# Nanobody substitutions against a DUF3872 domain-containing protein

Target, a DUF3872 domain-containing protein from Bacteroidota: MKLFFIIHFFLVAAIYGCRDAKPVLIQEFIPGTYIRFSSHELGKEHDTLTISVQNENATQYKITRRWKYERTGEAPEYQLIKTAGIYRDTENLLEDMDTGDLYSFDLKQNCLFIGTIKYQML

Starting nanobody binder, numbered sequentially along the chain: QVQLQESGGGLVQAGGSLRLSCAASGRISGNEILGWFRQAPGKEREFVAAVLWLNGATYNADSVKGRFTISRDNAKNTVSLQMNSLKPEDTAVYYCAASPVLSLGLGDYLYWGQGTQVTVSS

Predicted complex (target, then binder):
């Protein structure tokens, strides 16, 4: 009775634990919304990258950047920029085909980087 | 890897005009915005103007709005700053700079030129 319950409990916990594991493949992680906020003497900036997959094999992506700039005494300014991304599977990088930027991803930190600039996944 | 070179600085009387130019060399991967910063003796480096590379949107500091015009030439990989109605307060070293993200914040600019002196005499 005790041993049977212990074995059953461990098997159930192991299955549920695997269900909560982070994505094994970078391409499963890439789709999502990534944010960056900055505040400086010129004002406040909100920068949001939304990345969505565009094909079945997850090699093509749409990248939507929404930027909002708020400065004291002025109406907010906005930019909406849509670009295309191609996944480079040998390097595990997303290349923005319009800007030439390379996006790297850190699954442990739930973020992406453009150079040294970090965007946090929501 | 990206090198920026300013030109066009010099001495001018108040009310005069100068045109600064910035040539970028090499592949500008991750370079989405180019701008001008300036630093007067004993003061912090400050934002002057910037242009978004993809669509040509421009941003100006309040102190130069209506007097300075930033422009880009994608074919020549250059950015220019037309400075009109110059004041003695505009005297500074002017730096061309580039950021891999859309940002007006000094800390996000990763590539810098050597600077060009602008002196406005009364």
């Amino acid at each position: 009775m005790k041993l049977f319950f212990i074995i059953h409990f461990f098997l159930v916990a192991a299955i549920y634990g695997c269900r909560d594991a982070k994505p094994v493949l970078i391409q499963e992680f890439i789709p999502g919304t990534y944010i960056r906020f900055s505040s400086h003497e010129l004002g406040k900036e909100h920068d949001t990258l939304t990345i969505s997959v565009q094909n079945e094999n997850a090699t093509q992506y749409k990248i939507t950047r929404r930027w909002k700039y708020e400065r004291t005494g002025e109406a907010p300014e906005y930019q909406l920029i849509k670009t295309a991304g191609i996944y480079r599977d040998t390097e595990n990088l997303l290349e923005d085909m319009d800007t030439g930027d390379l996006y790297s991803f850190d699954l442990k930190q739930n973020c992406l980087f453009i150079g040294t600039i970090k965007y946090q996944m929501l | 890897q990206v090198q920026l070179q300013e030109s066009g600085g010099g001495l001018v009387q108040a009310g005069g005009s100068l045109r600064l130019s910035c040539a970028a060399s090499g592949r500008i991967s991750g370079n989405e915005i180019l701008g001008w910063f300036r630093q007067a003796p004993g003061k912090e480096r400050e934002f002057v103007a910037a242009v978004l590379w993809l669509n040509g949107a421009t941003y100006n500091a309040d102190s130069v709005k209506g007097r300075f015009t930033i422009s880009r030439d994608n074919a020549k990989n250059t950015v220019s700053l037309q400075m009109n109605s110059l004041k003695p307060e505009d005297t500074a070293v002017y730096y061309c700079a580039a950021s891999p993200v859309l940002s007006l914040g000094l800390g996000d600019y990763l590539y810098w030129g050597q600077g060009t002196q602008v002196t406005v005499s009364s």

All structures and binding effects here were predicted, and none were measured.

## Asparagine 31 to tyrosine, tyrosine 59 to leucine

The binder's Asn31 (CDR1) grazed target Asp101, while its Tyr59 (CDR2) lay against target Trp67 and Glu77 and hydrogen-bonded to Gln79. Predicted binding deteriorated sharply from the starting design, which remained the reference. Tyr31 only brushed target Thr99, and Leu59 met Tyr69 instead. Losing the tyrosine's ring and hydroxyl may have been costly.

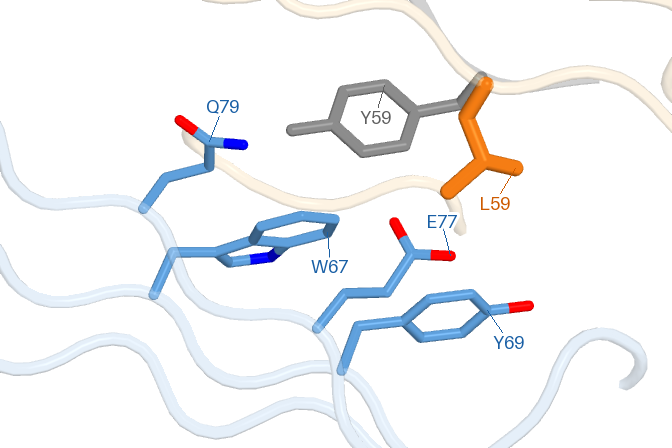
Tyrosine 59 to leucine near target Trp67, Tyr69, Glu77 and Gln79, with the old side chain gray, the new one orange and target residues blue. Only one of the repeated predictions is pictured each time, with dashes for its possible hydrogen bonds; the description keeps to bonds found in a majority of the models.

## Asparagine 55 to serine, serine 103 to histidine

Asn55 (CDR2) hydrogen-bonded to target Gln79, and Ser103 (CDR3) skimmed target Glu45. Modelled binding strength shrank greatly. Ser55 kept its bond and His103 added bonds to target Arg36 and Ser38, but the salt bridge from binder Asp62 to target Arg71 disappeared. The larger histidine may have disturbed the fit.

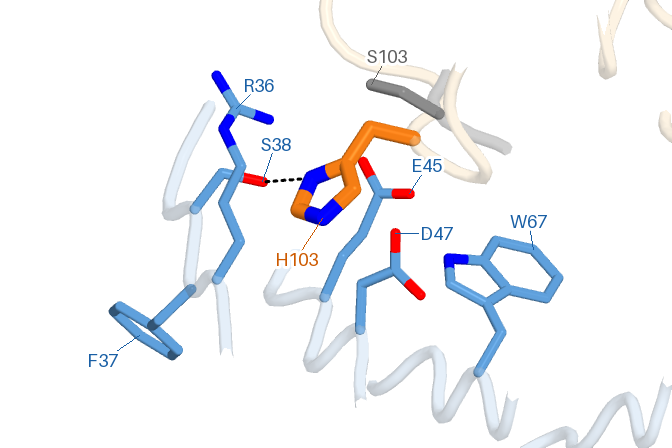
Serine 103 to histidine near target Arg36, Ser38 and Glu45.

## Asparagine 31 to threonine, alanine 57 to serine

Asn31 lightly touched target Asp101, as Ala57 (CDR2) did target Gln79. This design outperformed the reference in prediction and replaced it. Thr31 stayed marginal, while Ser57 hydrogen-bonded to target Gln79. A small hydroxyl plausibly suited that amide, although neither substitution was tried alone.

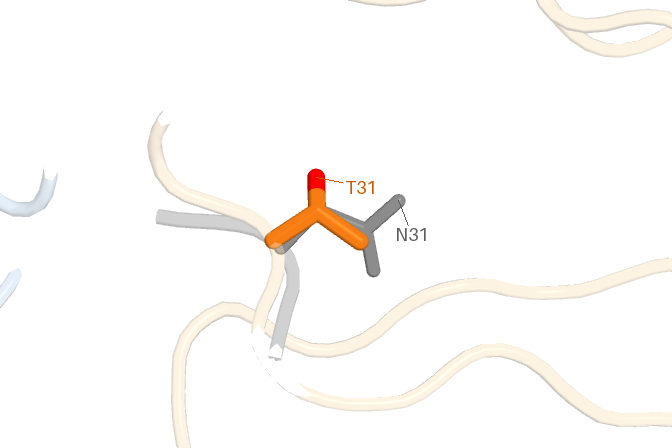
Asparagine 31 to threonine, with no target residue close enough to draw.

## Glycine 105 to tyrosine, aspartate 108 to isoleucine

In CDR3, Gly105 grazed target His40 and Glu45, and Asp108 formed a salt bridge with target Arg36. Predicted affinity went down. Tyr105 rested on target His40 and Ile108 on target Ile117, which apparently did not repay the lost charge pair.

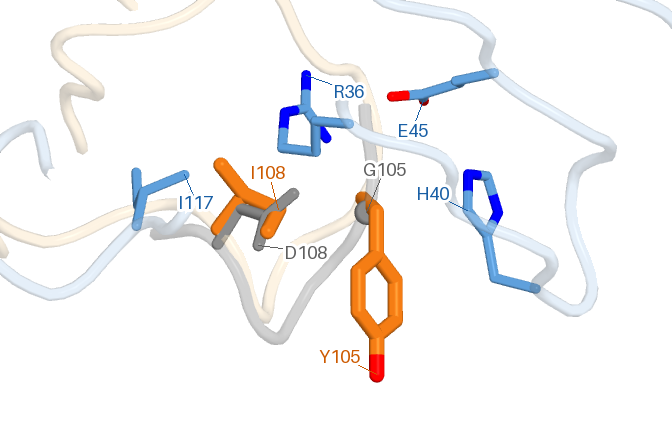
Glycine 105 to tyrosine and aspartate 108 to isoleucine near target Arg36, His40, Glu45 and Ile117.

## Serine 103 to aspartate, leucine 104 to tyrosine

Ser103 sat at the edge of target Glu45. Leu104 bonded to that glutamate through its backbone and nestled against target Trp67 and Tyr69. With these substitutions, the binder was expected to bind much worse. It could not be placed reliably, so repulsion from the glutamate and crowding by the tyrosine remained conjectures.

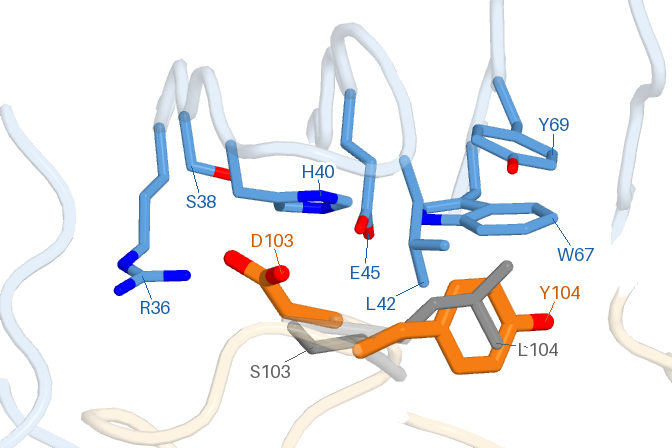
Serine 103 to aspartate and leucine 104 to tyrosine, overlaid on the reference pose near target Glu45, Trp67 and Tyr69.

## Serine 29 to methionine, leucine 54 to phenylalanine

Ser29 (CDR1) brushed target Thr99 and Gly100, and Leu54 (CDR2) leaned on target Asp98 and Thr99. The variant showed a loss in computed affinity. Met29 pressed closer to the same target loop, while Phe54 left it for Ile81. The contacts offered no clear explanation.

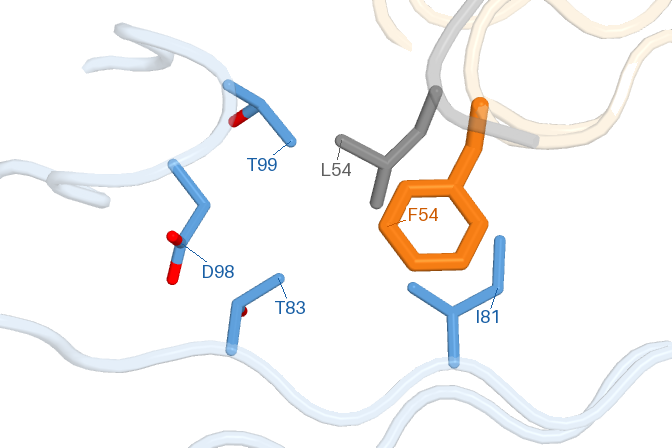
Leucine 54 to phenylalanine near target Ile81, Asp98 and Thr99.

## Serine 29 to asparagine, glutamate 32 to tyrosine

Ser29 made little contact. Glu32 (CDR1) formed a salt bridge with target Arg65 and touched Thr99, but lay near the like-charged Asp101. Predicted binding improved, and this became the reference. Asn29 hydrogen-bonded to target Asp98, and Tyr32 to target Asp101. Neutral donors probably suited this acidic loop well enough to offset the lost salt bridge.

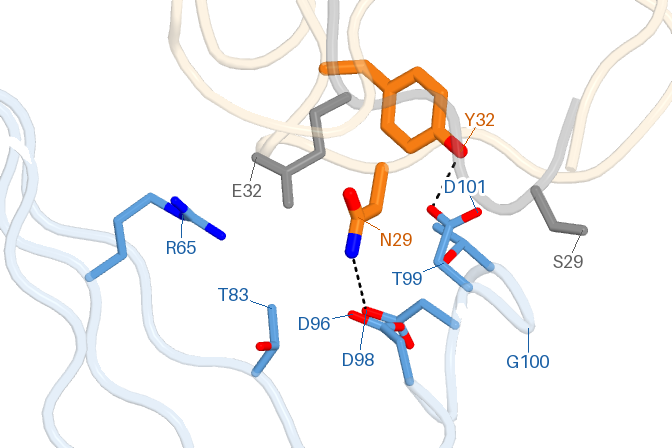
Serine 29 to asparagine and glutamate 32 to tyrosine near target Arg65, Asp98, Thr99 and Asp101.

## Tyrosine 59 to arginine, glycine 107 to phenylalanine

Tyr59 now lay against target Tyr69 and hydrogen-bonded to Glu77, while Gly107 (CDR3) skimmed target Thr116. Modelled binding strength fell steeply. The binder shifted, with Arg59 pairing with target Glu41 and the Phe107 backbone bonding to Thr116. Either substitution could have unseated the earlier pose.

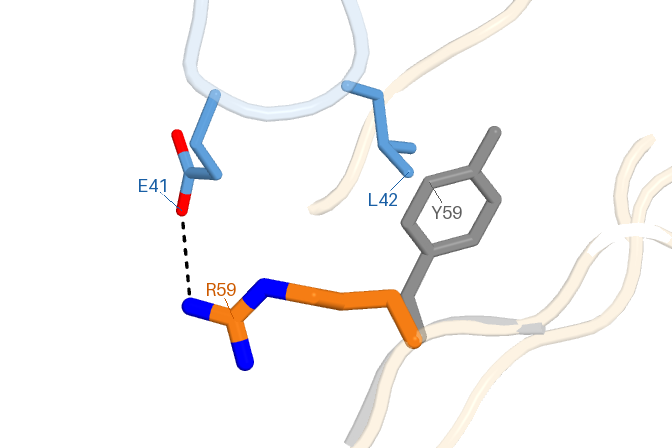
Tyrosine 59 to arginine near target Glu41 and Leu42, with the old binder overlaid on the new pose.

## Threonine 31 to serine, proline 100 to leucine

Thr31 rested on target Ile81, and Pro100 (CDR3) on target Ile117. The design fell far short of the reference in prediction. Both new residues made backbone bonds to target Arg65, but binder Asn29 and Tyr59 lost their bonds to target Asp98 and Glu77. Proline may have been holding CDR3 in a useful shape.

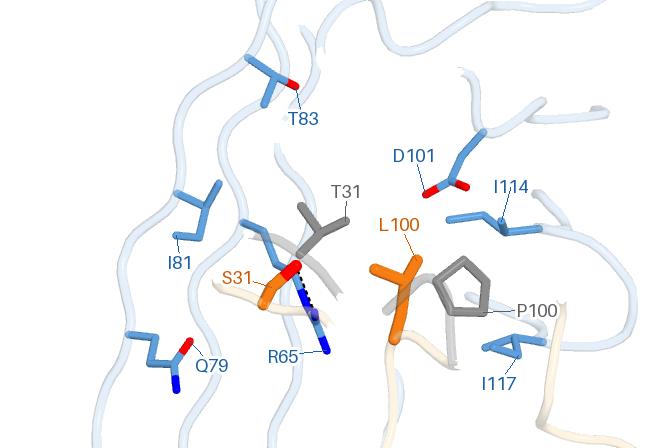
Threonine 31 to serine and proline 100 to leucine near target Arg65, Ile81, Ile114 and Ile117.

## Leucine 52 to tryptophan, serine 103 to aspartate

Leu52 (CDR2) sat against target Trp67 and Gln79, and Ser103 grazed target Glu45 and Trp67. Predicted affinity went far down. In a shifted pose, Trp52 spread across target Trp67, Tyr69, Arg71 and Glu77, and Asp103 paired with Arg36. The new contacts seemed to come at the expense of the original fit.

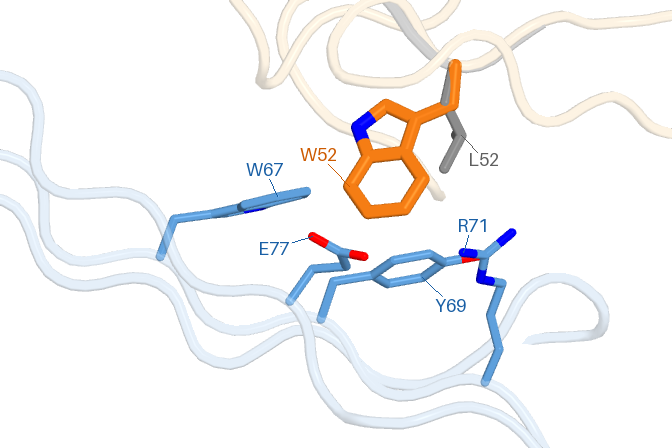
Leucine 52 to tryptophan near target Trp67, Tyr69, Arg71 and Glu77, with the old binder overlaid on the new pose.

## Leucine 102 to glutamate, glycine 107 to proline

Leu102 (CDR3) covered target Arg65, Trp67, Gln79 and Ile81, with a backbone bond to Trp67. Gly107 was just within reach of target Thr116. The substituted binder was expected to bind far worse. It moved, leaving Glu102 bonded to target His40 but near the like-charged Glu45, and Pro107 bonded through its backbone to Thr116. A carboxylate probably suited the leucine's site poorly.

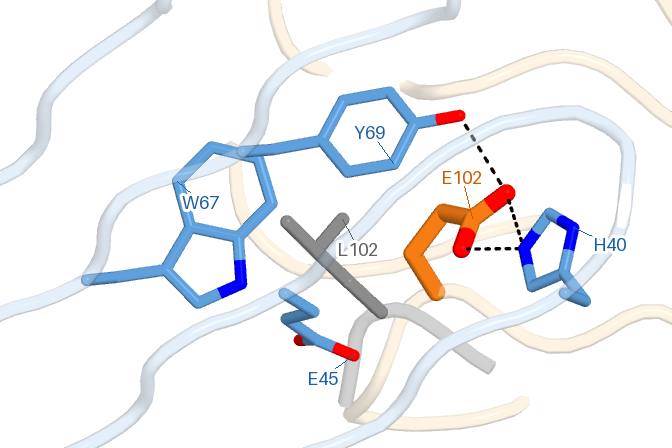
Leucine 102 to glutamate near target His40, Glu45, Trp67 and Tyr69, with the old binder overlaid on the new pose.

## Leucine 54 to glycine, tyrosine 59 to methionine

Leu54 touched target Gln79 and Ile81, and Tyr59 engaged target Tyr69 and Glu77. The result was a large loss in computed affinity. Gly54 kept no stable contact, while Met59 reached target Trp67 and Tyr69 without the Glu77 bond. Both losses plausibly contributed.

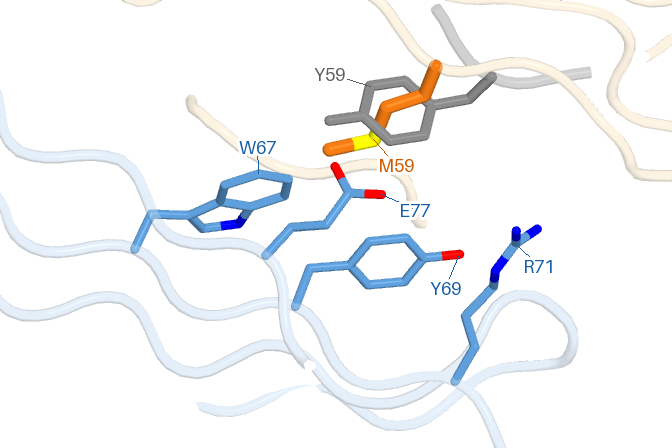
Tyrosine 59 to methionine near target Trp67, Tyr69 and Glu77.

## Leucine 54 to tyrosine, glycine 107 to glutamine

Leu54 lay across target Gln79 and Ile81, and Gly107 brushed target Thr116. Predicted binding deteriorated markedly. Tyr54 retained only target Ile81, Gln107 grazed Ser38, and binder Arg27 left the acidic loop. As with phenylalanine, a ring at position 54 may have fitted less well than leucine.

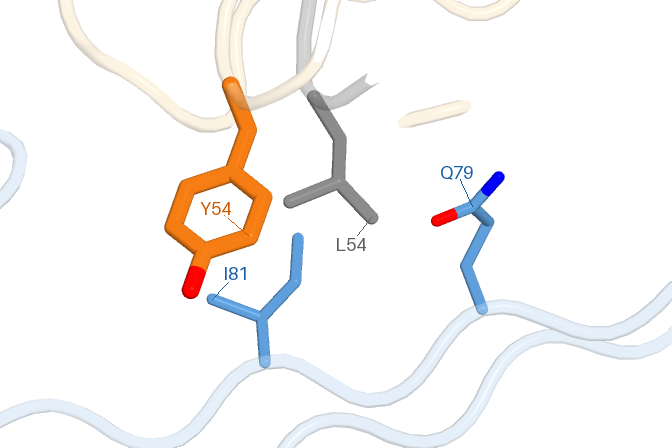
Leucine 54 to tyrosine near target Gln79 and Ile81.

## Leucine 102 to proline, glycine 105 to leucine

Leu102 spanned target Arg65, Trp67, Gln79 and Ile81, while Gly105 scarcely reached target His40 and Glu45. Modelled binding strength grew, making this the reference. Pro102 kept target Arg65 and Trp67, Leu105 settled on His40, and binder Asn55 and Ser57 regained bonds to target Gln79. The pair may have stiffened CDR3 while adding nonpolar contact.

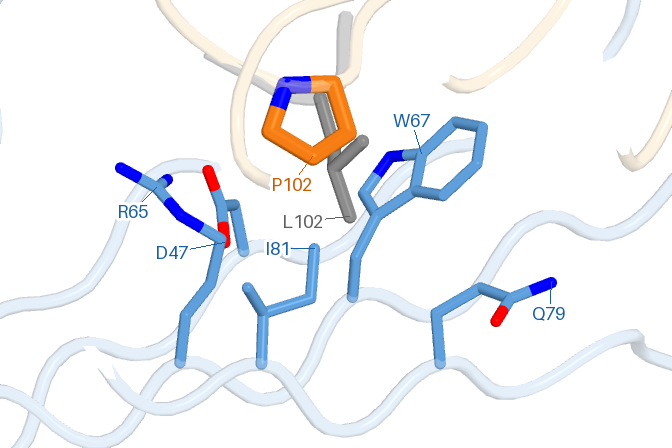
Leucine 102 to proline near target Arg65, Trp67, Gln79 and Ile81.

## Proline 100 to arginine, glycine 107 to glutamate

Pro100 rested on target Ile114 and Ile117, and Gly107 skimmed target Thr116. The design greatly underperformed the reference in prediction. The pose changed, with Arg100 pairing with target Asp101 but approaching the positive Arg65, and the Glu107 backbone bonding to Thr116. Losing either proline's rigidity or glycine's freedom could have reshaped CDR3.

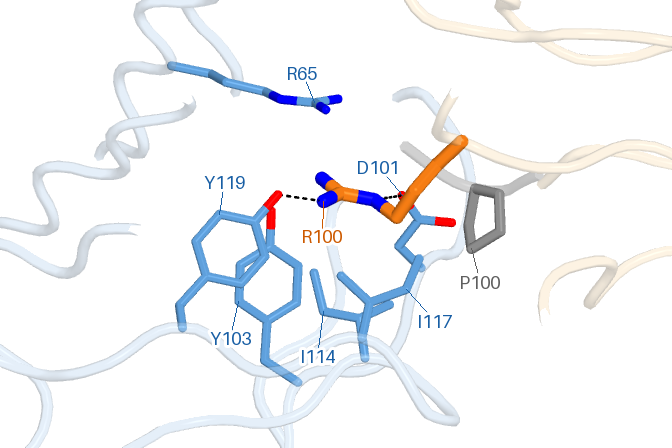
Proline 100 to arginine near target Arg65, Asp101, Ile114, Ile117 and Tyr119.

## Glycine 30 to threonine, leucine 105 to glutamine

Gly30 (CDR1) grazed target Ile81, and Leu105 lay on target His40. Predicted affinity dropped sharply. Gln105 kept that contact and Thr30 brushed target Asp98, which lost its bond to binder Asn29. These small changes did not readily explain so large a drop.

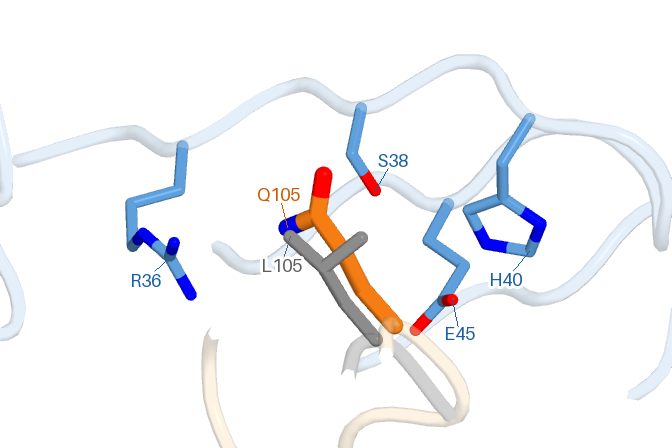
Leucine 105 to glutamine near target Arg36, Ser38, His40 and Glu45.

## Valine 101 to glutamine, proline 102 to valine

Val101 (CDR3) touched target Arg65 and Ile117, and Pro102 touched target Arg65 and Trp67. With both replaced, the binder was expected to bind much worse. It shifted, with Gln101 bonding to target Asp47 and Tyr119, and Val102 moving to Leu42, Glu45 and Tyr69. The original nonpolar pair had probably helped seat the loop.

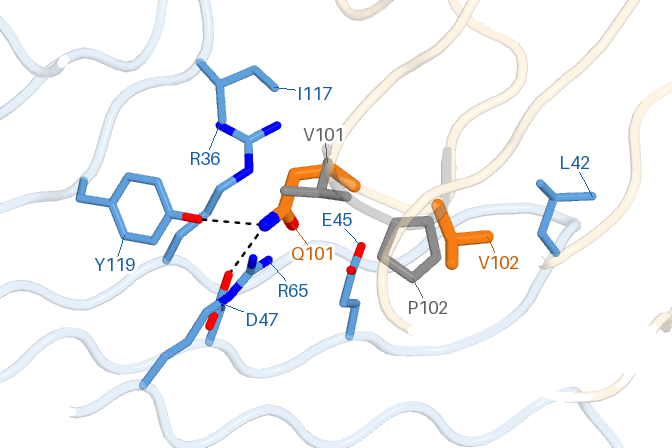
Valine 101 to glutamine and proline 102 to valine near target Leu42, Glu45, Asp47 and Tyr119, with the old binder overlaid on the new pose.

## Arginine 27 to methionine, serine 103 to lysine

Arg27 (CDR1) leaned on target Thr99, and Ser103 lightly touched target Glu45 and Trp67. The variant showed a large loss in computed affinity. Met27 kept its contact, but Lys103 approached the positive target Arg36, and binder Asn29 lost its bonds to target Asp96 and Asp98. Repulsion may have contributed, although every larger residue tried at 103 accompanied a loss, whatever its charge.

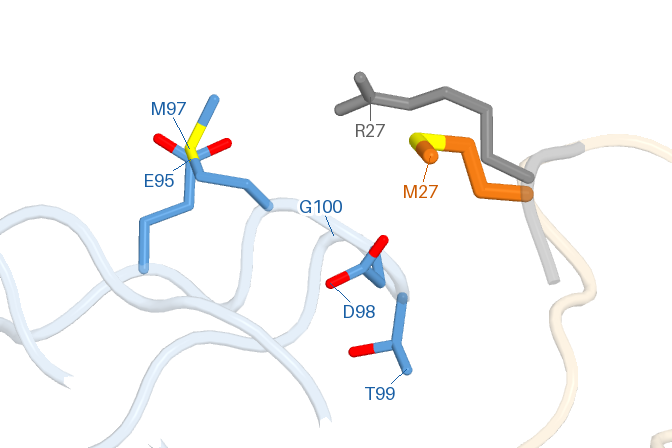
Arginine 27 to methionine near target Asp98, Thr99 and Gly100.

## The final design

The best design carried Asn29, Thr31, Tyr32, Ser57, Pro102 and Leu105. It was predicted to bind far better than the start, with a confidently modelled interface.

Final sequence: QVQLQESGGGLVQAGGSLRLSCAASGRINGTYILGWFRQAPGKEREFVAAVLWLNGSTYNADSVKGRFTISRDNAKNTVSLQMNSLKPEDTAVYYCAASPVPSLLLGDYLYWGQGTQVTVSS

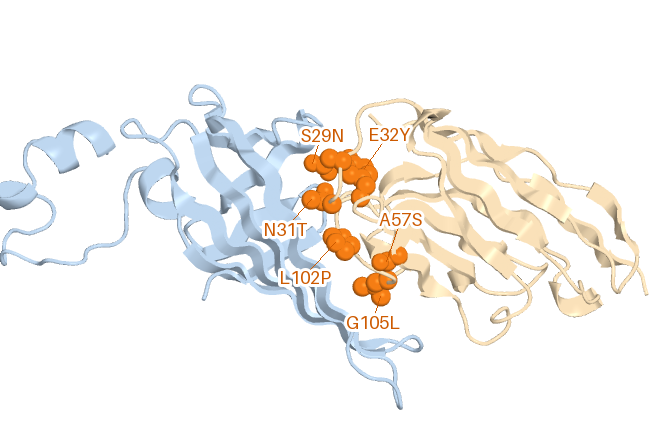
The final complex, with the target pale blue, the binder pale orange and side chains differing from the start as orange spheres.

## What the predictions favored

In CDR1, the predictions favored neutral hydrogen-bond donors facing the target's acidic loop: Asn29 for target Asp96 and Asp98, and Tyr32 for target Asp101. In CDR2, they favored leucines at 52 and 54 against target Gln79 and Ile81, and small polar residues at 55 and 57 for Gln79. Tyr59 supplied both a ring for target Trp67 and Tyr69 and a hydroxyl for Glu77 and Gln79.

CDR3 did best with nonpolar side chains: Pro100, Val101 and Pro102 over target Ile114, Ile117, Arg65 and Trp67, Leu104 against Leu42 and Tyr69, and Leu105 on His40. Binder Asp108 and framework Asp62 supplied salt bridges to target Arg36 and Arg71, respectively.

The predictions argued against enlarging Ser103 or Gly107, replacing Tyr59 or Pro100, and putting aromatic rings at 52 or 54. Because substitutions came in pairs, these preferences remained inferences. New contacts alone were a poor guide, especially when the binder shifted to make them.